The target is the DUF4123 domain-containing protein from Ideonella sakaiensis.

Target sequence: MRTQLWRDAAEASVYVVLDGAQNPTLLDVFFEHPDLGHECLMGGVLEPDMQEVAPYVVALPEEHPFTEWLLAQGWAQNWGVFAISPGDLGDVWRHLRRTFRVQSPEGEVLYFRFYDPRVLRAFLPTCDTGQLKEFFGPVRHFLCEDEAGQGALLYSLAEDGTLVTQAVAGKGA

Starting nanobody sequence: QVQLVESGGGLVQPGRSLRLSCAASGYTSSIFEMAWYRQAPGKQRELVASILWNGITIYADSVKGRFTISRDNGKNTVYLQMNSLKPEDTAVYYCNVNAPRYWGQGTQVTVSS

Computed backbone of the complex, before any changes:
Amino acid sequence: MRTQLWRDAAEASVYVVLDGAQNPTLLDVFFEHPDLGHECLMGGVLEPDMQEVAPYVVALPEEHPFTEWLLAQGWAQNWGVFAISPGDLGDVWRHLRRTFRVQSPEGEVLYFRFYDPRVLRAFLPTCDTGQLKEFFGPVRHFLCEDEAGQGALLYSLAEDGTLVTQAVAGKGA
Amino acid sequence: QVQLVESGGGLVQPGRSLRLSCAASGYTSSIFEMAWYRQAPGKQRELVASILWNGITIYADSVKGRFTISRDNGKNTVYLQMNSLKPEDTAVYYCNVNAPRYWGQGTQVTVSS
């Protein structure tokens, strides 16, 4: 899994989208690691109780105490999904925020929890090529734990826009 | 103003069933995800089940095969059929729409002899 995340490190960065509602200590962890780039997908100024449950995108360095903590403690816990992109944090954040905030036909903002591995695994196979293009945007690959939690799934788009799903080694590989 | 009203909780013996329902009012439709969470004393709130707009369902491992989530889009209502209840299912159950935004007040489920 680690090899898959940073395979293209010269050309792309690794990001993780973490569900604050699944990990209430997340803001404390950010405070302990001020060098980590992160952004809230809710955006704007939030009330403190909303900050604690919001989803966050984090620029994930390969060799870092946060990365070690995340992979050791968070695997198979439905904490979040990984994104691999040549875009910077701002580019990825803007895209993922648009994916998160879905507008209903009536104009109401709805929140799509794509960053839950259970949701992502259920959603991507139902998409047509147009939906896949919009979902991926500047993201080259998504990666999350498989249903059993022992392995991982790597998602990509083929040149024709179809979904490619690869089973890869999970934690510890 | 969106309001969520849960009902169907209560005290039941192990092995019995309950059906929870949650009616959303003041909502314009196009609900992307409707879900049930639960919180037992001294524990964090956890997802029990959710159902997406396209009918895809998600369950916590602890309830798979015993609980069934469904929705009635015409009534903006989500249901949780809870079969083969166990004492560890004892919790306050919360209806959720459009997480993390809208939550119900909760309904108590107690499984005890």

The structures and the binding outcomes described here are all computed by models; none has been measured, and they should not be read as experimental findings.

### Design 1: L52F/I58V

Two substitutions in CDR2 of the nanobody, L52F and I58V, are made together in the starting design (residues are numbered sequentially along each chain). The pair is predicted to be helpful, and the double variant becomes the working design. In the starting design, binder Leu52 makes only slight contact with target Val119, while binder Ile58 rests against target Arg118 and Val119. After the change, Phe52 reaches both Phe112 and Val119 of the target, and Val58 keeps the two contacts of its predecessor. Nearby, binder Ile56 gains a contact with target Phe123, while binder Tyr27 loses one with target Leu110. A plausible reason is that the larger aromatic ring at position 52 covers more nonpolar target surface, but the two substitutions are not separated here, so neither can claim the gain.

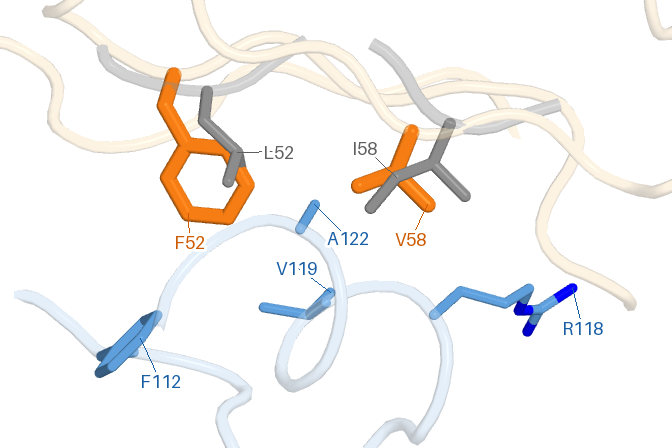
Close-up of L52F and I58V, with the old side chains in gray, the new ones in orange and target residues Phe112, Arg118, Val119 and Ala122 in blue. These views use one predicted model apiece and draw its polar contacts as dashes; the description keeps to bonds found in a majority of the models.

### Design 2: S29L

The next substitution, S29L, falls in CDR1 of the binder. It is predicted to be strongly harmful, so the working design keeps Ser29. That serine sits among acidic target residues: it contacts Glu106 and hydrogen-bonds to Glu108. With leucine in its place, the model no longer settles on a reliable arrangement of the two proteins, and no replacement contacts can be described. The likely problem is polarity, since leucine cannot hydrogen-bond through its side chain and offers a nonpolar surface to two carboxylates.

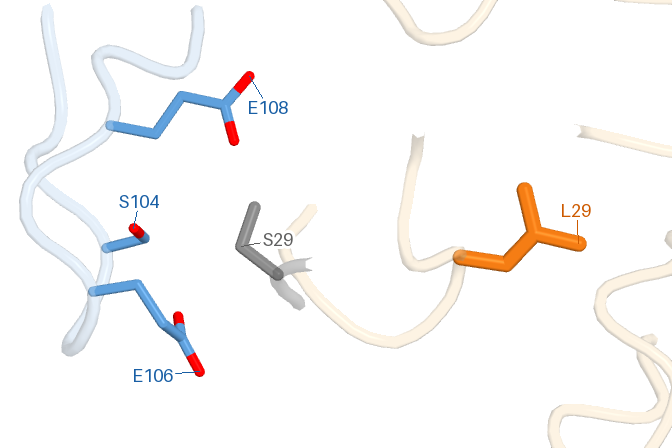
Close-up of S29L, with the variant laid onto the earlier design's pose, beside target residues Ser104, Glu106 and Glu108.

### Design 3: F32P

Also in CDR1, F32P replaces an aromatic side chain with a small, rigid one. The substitution is predicted to be harmless: the variant performs about as well in silico as the working design, which is retained with Phe32. The phenylalanine touches Leu110, Tyr111 and Phe112 of the target, whereas Pro32 keeps only the contact with Leu110. Losing two aromatic neighbors might be expected to cost something, yet the prediction barely moves. The inference is that the ring of Phe32 contributes little here, and that a nonpolar side chain against Leu110 is enough to hold the status quo.

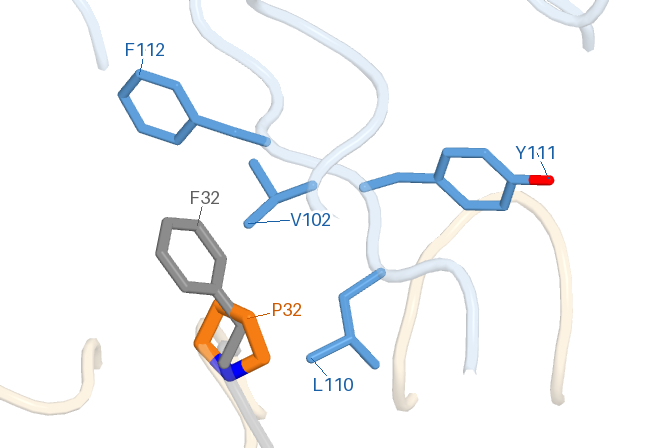
Close-up of F32P beside target residues Val102, Leu110, Tyr111 and Phe112.

### Design 4: S50T

S50T, in CDR2, keeps the hydroxyl group of the binder residue and adds a methyl group. In silico the variant underperforms the working design by a wide margin, and Ser50 stays. In the working design this serine only grazes target Arg113, so the contacts at stake look minor. Even so, the threonine variant yields no dependable placement against the target. Since the hydroxyl is retained, the added bulk is the more likely culprit, which would suggest that position 50 is tightly confined.

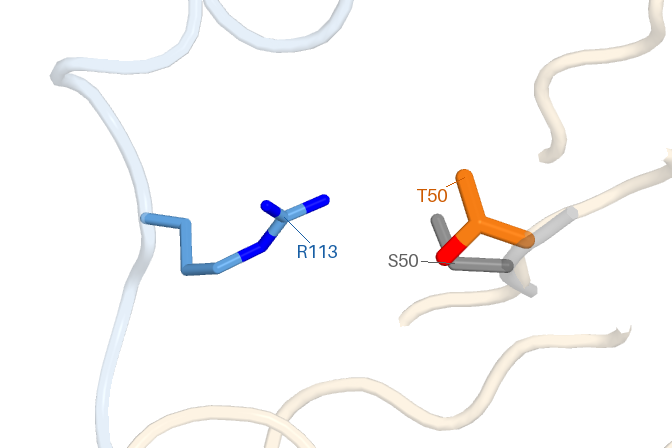
Close-up of S50T beside target residue Arg113.

### Design 5: F32I

Position 32 in CDR1 is revisited with F32I, which exchanges the aromatic ring for a branched aliphatic side chain. This substitution is predicted to be very helpful, and Ile32 is carried into the working design. The outgoing phenylalanine contacts target Leu110, Tyr111 and Phe112; the isoleucine contacts Val102 and Leu110 instead. The binder thus gives up two aromatic neighbors and gains an aliphatic one. A reasonable inference is that a compact aliphatic side chain matches Val102 and Leu110 better than a flat ring does. Proline, tried earlier at the same position, is also nonpolar but reaches only Leu110.

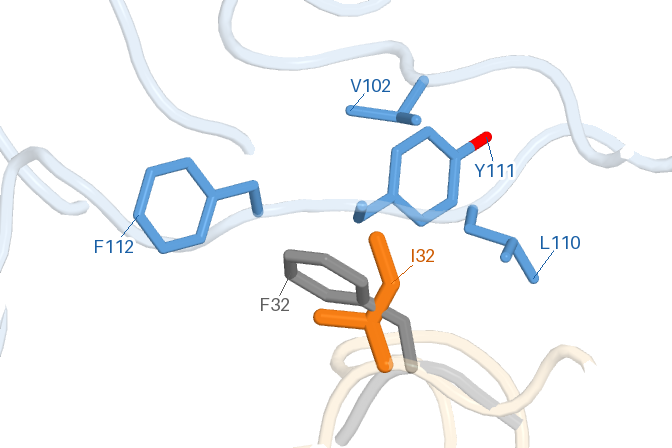
Close-up of F32I beside target residues Val102, Leu110, Tyr111 and Phe112.

### Design 6: N98S

In CDR3, N98S trades one polar side chain for a shorter one. The outcome is predicted to be strongly harmful, and the working design retains Asn98. The asparagine side chain hydrogen-bonds to the backbone of target Val109 and Tyr111, and it also lies against Leu110 and Tyr111. With serine, the modelled complex loses its definition, so it is not possible to say which of these contacts survive. Serine can still hydrogen-bond, but it is smaller and lacks the amide group, which probably leaves it unable to replace everything asparagine does here.

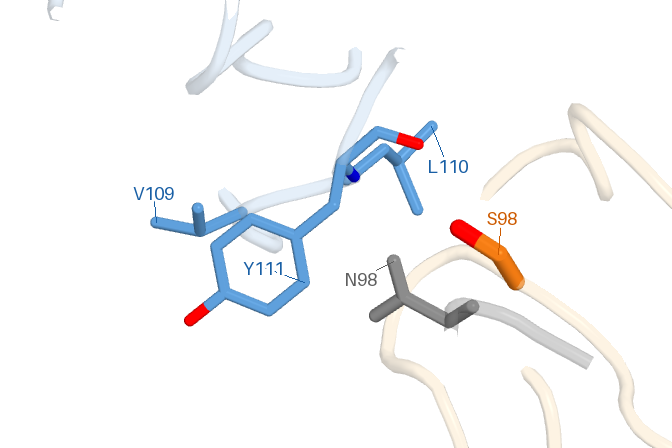
Close-up of N98S, with the variant laid onto the earlier design's pose, beside target residues Val109, Leu110 and Tyr111.

### Design 7: S50V

S50V returns to position 50 in CDR2, this time removing the hydroxyl group altogether. It too is predicted to be strongly harmful and is not adopted. In the current working design, binder Ser50 hydrogen-bonds to target Arg113, an interaction that valine's side chain cannot make. The variant again leaves the model without a trustworthy pose. Loss of the hydrogen bond may contribute, but threonine keeps a hydroxyl and fares just as poorly, so extra size is the explanation that fits both variants.

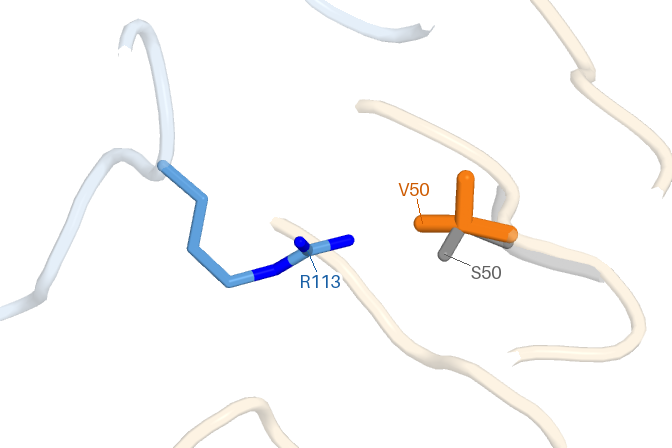
Close-up of S50V, with the variant laid onto the earlier design's pose, beside target residue Arg113.

### Design 8: F52Y

F52Y, in CDR2, adds a single hydroxyl group to the aromatic ring introduced earlier. Small as the change is, the variant underperforms the working design heavily in silico, and Phe52 remains. The phenylalanine lies against target Phe112 and Val119, both nonpolar. Once tyrosine replaces it, the predicted interface can no longer be resolved with confidence. The simplest inference is that the added polar group is poorly accommodated in these nonpolar surroundings.

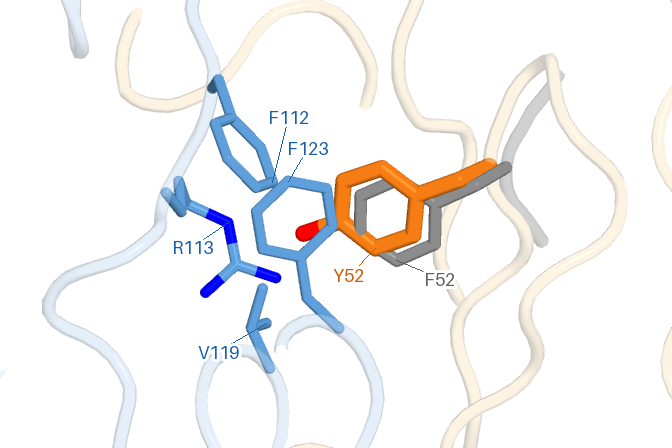
Close-up of F52Y beside target residues Phe112, Arg113, Val119 and Phe123.

### Design 9: E33W

In CDR1, E33W replaces an acidic side chain with a large aromatic one. The substitution is predicted to be strongly harmful, and Glu33 is kept. In the working design this glutamate forms a salt bridge with target Arg113. Tryptophan carries no charge and cannot form one, and the model finds no convincing arrangement for the variant. Losing the partner of a positively charged target residue is the likely reason, though the much greater size of tryptophan could add to the damage.

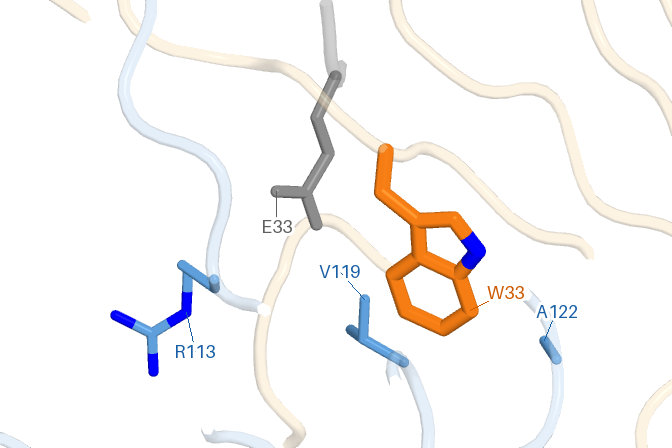
Close-up of E33W beside target residues Arg113, Val119 and Ala122.

### Design 10: V58A

V58A trims the CDR2 side chain that arrived with the first pair of substitutions. The smaller residue is predicted to be strongly harmful, so Val58 stays in the working design. Valine contacts target Arg118 and Val119, as isoleucine did before it. With alanine, the modelled binding arrangement becomes too uncertain to interpret. Alanine is nonpolar as well, so the probable shortfall is one of size: it has less surface to offer Val119 and the neighboring arginine.

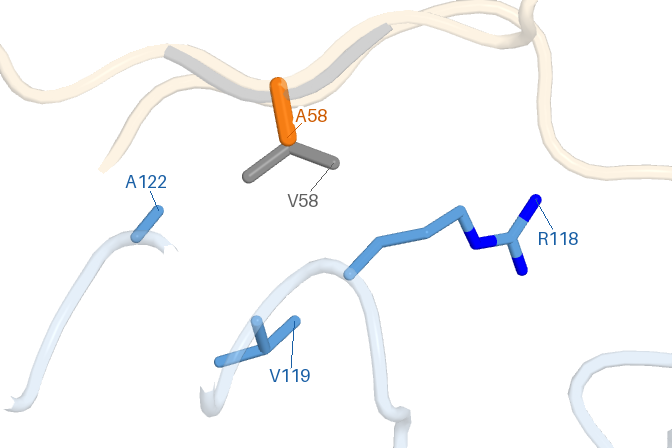
Close-up of V58A, with the variant laid onto the earlier design's pose, beside target residues Arg118, Val119 and Ala122.

### Design 11: I32P/R101S

This design combines I32P in CDR1 with R101S in CDR3. Together they are predicted to be strongly harmful, and neither is carried forward. Pro32 contacts target Leu110 and Tyr111, where Ile32 contacts Val102 and Leu110. Ser101 has no lasting contact with the target, whereas Arg101 lies against Tyr111. The binder also shifts in the model, and three interactions disappear elsewhere: Ser30 with target Glu106, Gln44 with Pro24, and Ser50 with Arg113. The loss of the larger, charged arginine side chain may matter, but the design does not separate it from the change at position 32. Proline's earlier harmless result was obtained against phenylalanine, not isoleucine, so it does not settle the question.

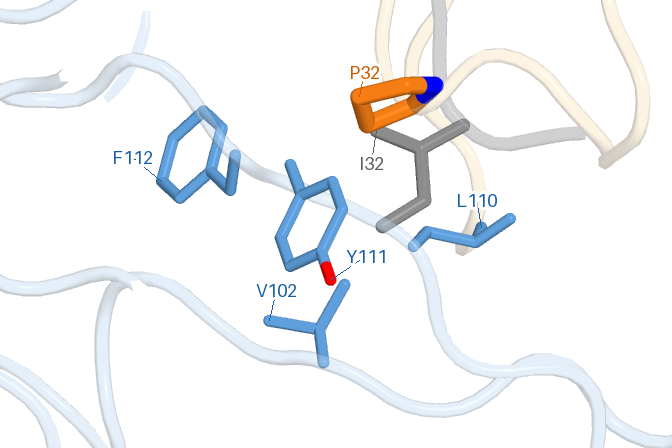
Close-up of I32P beside target residues Val102, Leu110, Tyr111 and Phe112.

### Design 12: W53F

W53F, in CDR2, replaces one aromatic side chain with a smaller one. The substitution is predicted to be harmful, less drastically than many others, and Trp53 is retained. The tryptophan contacts target Phe123; the phenylalanine keeps no steady contact with the target at all. Both residues are aromatic, so aromaticity alone does not satisfy this position. The larger surface of tryptophan is probably what allows it to reach Phe123.

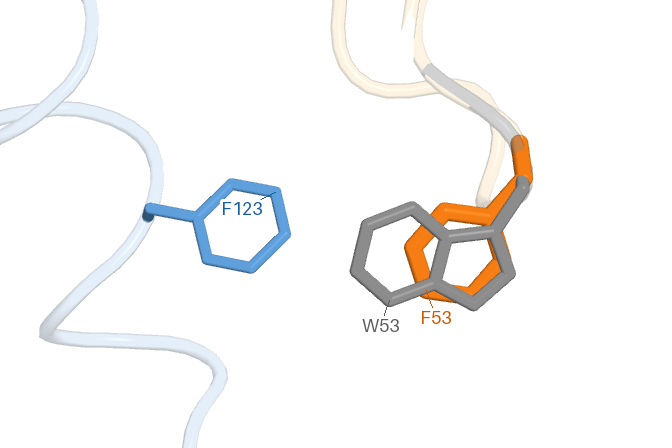
Close-up of W53F beside target residue Phe123.

### Design 13: S30G

S30G removes the side chain of a CDR1 residue. It is predicted to be harmless, with the variant and the working design nearly level, and Ser30 is kept. The serine hydrogen-bonds to target Glu106, an interaction glycine's missing side chain cannot supply; Gly30 merely brushes Leu110. At the same time, the neighboring binder residue Ser29 gains a hydrogen bond to target Ser104. One polar contact replacing another may explain why the prediction hardly changes.

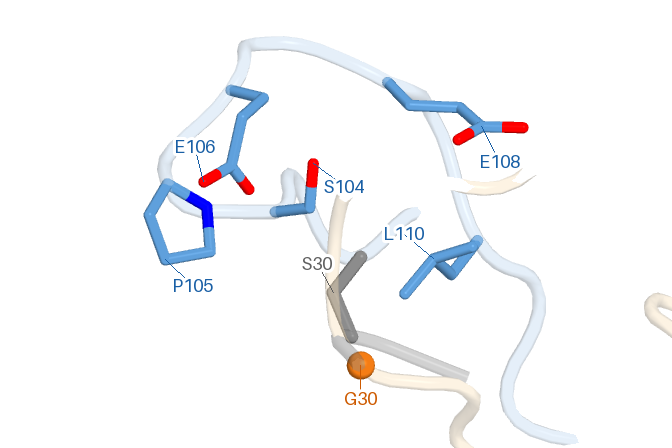
Close-up of S30G beside target residues Ser104, Pro105, Glu106, Glu108 and Leu110.

### Design 14: T28I/I32Y

Two CDR1 substitutions, T28I and I32Y, are introduced together. The pair is predicted to be strongly harmful, and the working design retains Thr28 and Ile32. Thr28 makes only marginal contact with target Glu106 and Glu108, and Ile28 makes none that lasts. Tyr32 keeps the contacts with Val102 and Leu110 and adds Phe112, so on paper it gains ground. In CDR3, however, Pro100 loses target Met42 and Arg101 loses Tyr111. The local contacts at position 32 do not explain the result, and the fault cannot be assigned to either substitution.

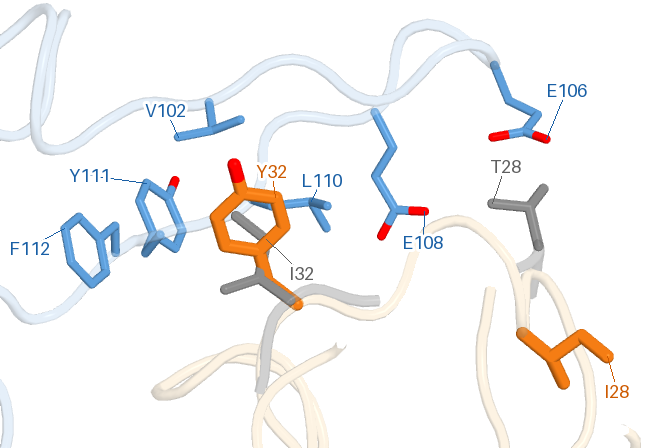
Close-up of T28I and I32Y beside target residues Val102, Glu106, Glu108, Leu110, Tyr111 and Phe112.

### Design 15: P100L

In CDR3, P100L exchanges a rigid nonpolar side chain for a more flexible one. The variant outperforms the working design in silico, and Leu100 is carried forward. Proline contacts target Met42, Met50, Val53 and Tyr111; leucine keeps all of these except Val53. Around it, binder Ala99 gains contacts with target Tyr111 and Arg113, and the Arg101 side chain gains a hydrogen bond to the backbone of Val109. In exchange, Ser30 loses its hydrogen bond to Glu106, and Asn98 loses those to the backbone of Val109 and Tyr111. Leucine's nonpolar character suits the two methionines, but with gains and losses so mixed, the contacts do not fully account for the improvement.

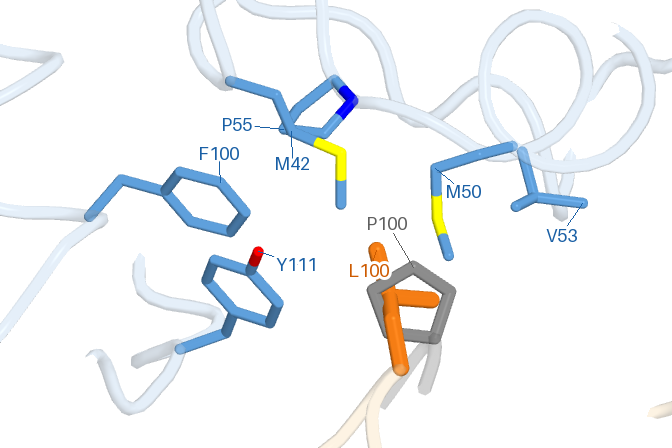
Close-up of P100L beside target residues Met42, Met50, Val53, Pro55, Phe100 and Tyr111.

### Design 16: E33W/Y102H

E33W reappears in CDR1, now joined by Y102H in CDR3. The combination is predicted to be strongly harmful, and the working design is unchanged. Glu33 still forms its salt bridge with target Arg113, and Tyr102 hydrogen-bonds to target Glu108. With both replaced, the model offers no interface that can be relied on. Losing the charge at position 33 is a likely contributor, since E33W is harmful by itself in an earlier background; the share due to histidine remains unknown.

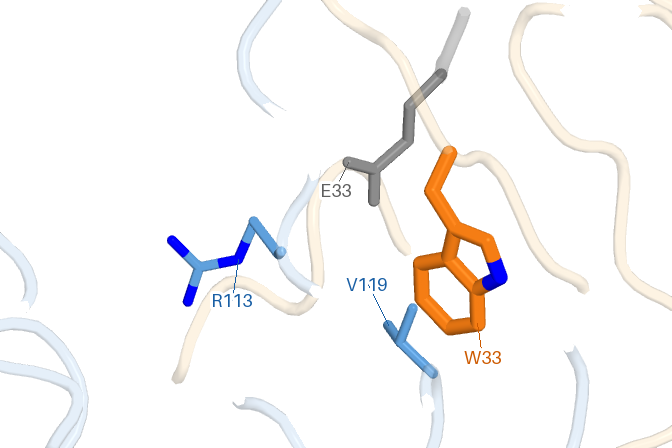
Close-up of E33W beside target residues Arg113 and Val119.

### Design 17: T28H/Y102K

The last design pairs T28H in CDR1 with Y102K in CDR3. It falls far behind the working design in silico, and neither substitution is adopted. Thr28 makes a marginal contact with target Glu106, while Tyr102 hydrogen-bonds to Glu108. Both new side chains can carry positive charge near these acidic residues, which might seem favorable, yet the variant has no well-defined predicted pose. Charge matching does not explain the result, and the two changes are not tested apart.

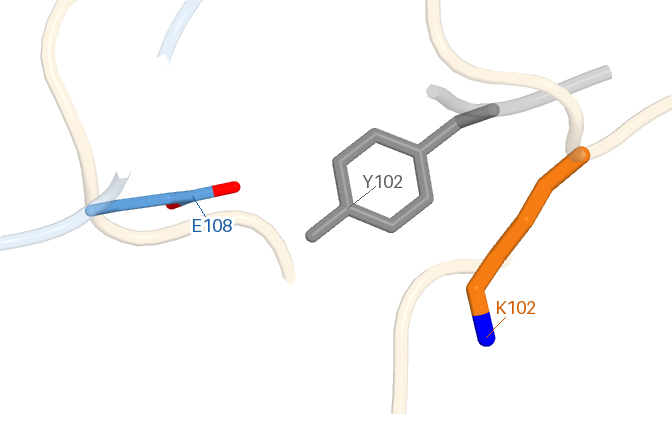
Close-up of Y102K, with the variant laid onto the earlier design's pose, beside target residue Glu108.

### Final design

The best design overall is the one reached with P100L. It carries L52F, I58V, F32I and P100L, and is predicted to be far better than the starting nanobody.

Final nanobody sequence: QVQLVESGGGLVQPGRSLRLSCAASGYTSSIIEMAWYRQAPGKQRELVASIFWNGITVYADSVKGRFTISRDNGKNTVYLQMNSLKPEDTAVYYCNVNALRYWGQGTQVTVSS

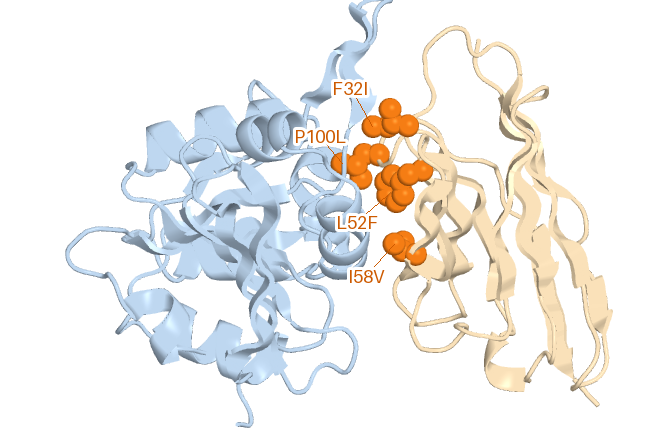
The whole final complex, with the target in pale blue, the binder in pale orange and the side chains that differ from the starting design as orange spheres.

### What this target wants from a binder

The predictions favor a nonpolar CDR2 surface against target Phe112, Val119 and Phe123. Phenylalanine at position 52 and tryptophan at 53 serve it well; tyrosine at 52 and phenylalanine at 53 do not. Position 58 favors valine over alanine, while valine's merit relative to isoleucine is untested on its own. Position 50 favors serine, near Arg113, and tolerates neither threonine nor valine.

In CDR1, Glu33 answers the positive charge of Arg113 and is best left acidic. Ser29 suits the acidic patch of Glu106 and Glu108, where leucine is predicted to fail; Ser30 appears dispensable. At position 32, isoleucine against Val102 and Leu110 is favored over phenylalanine. Proline and tyrosine look poor replacements for it, but each was tried only alongside another substitution.

In CDR3, leucine at position 100 is favored over proline beside Met42, Met50 and Tyr111. Asparagine at 98 is favored over serine, although that comparison predates Leu100. Arg101, which forms a salt bridge with Glu108 in the final model, and Tyr102, which hydrogen-bonds to the same residue, are reasonable to keep, but their replacements were tested only in pairs. In general, the predictions advise against adding bulk at position 50, removing the charge at 33, or placing polar groups where CDR2 meets nonpolar target surface.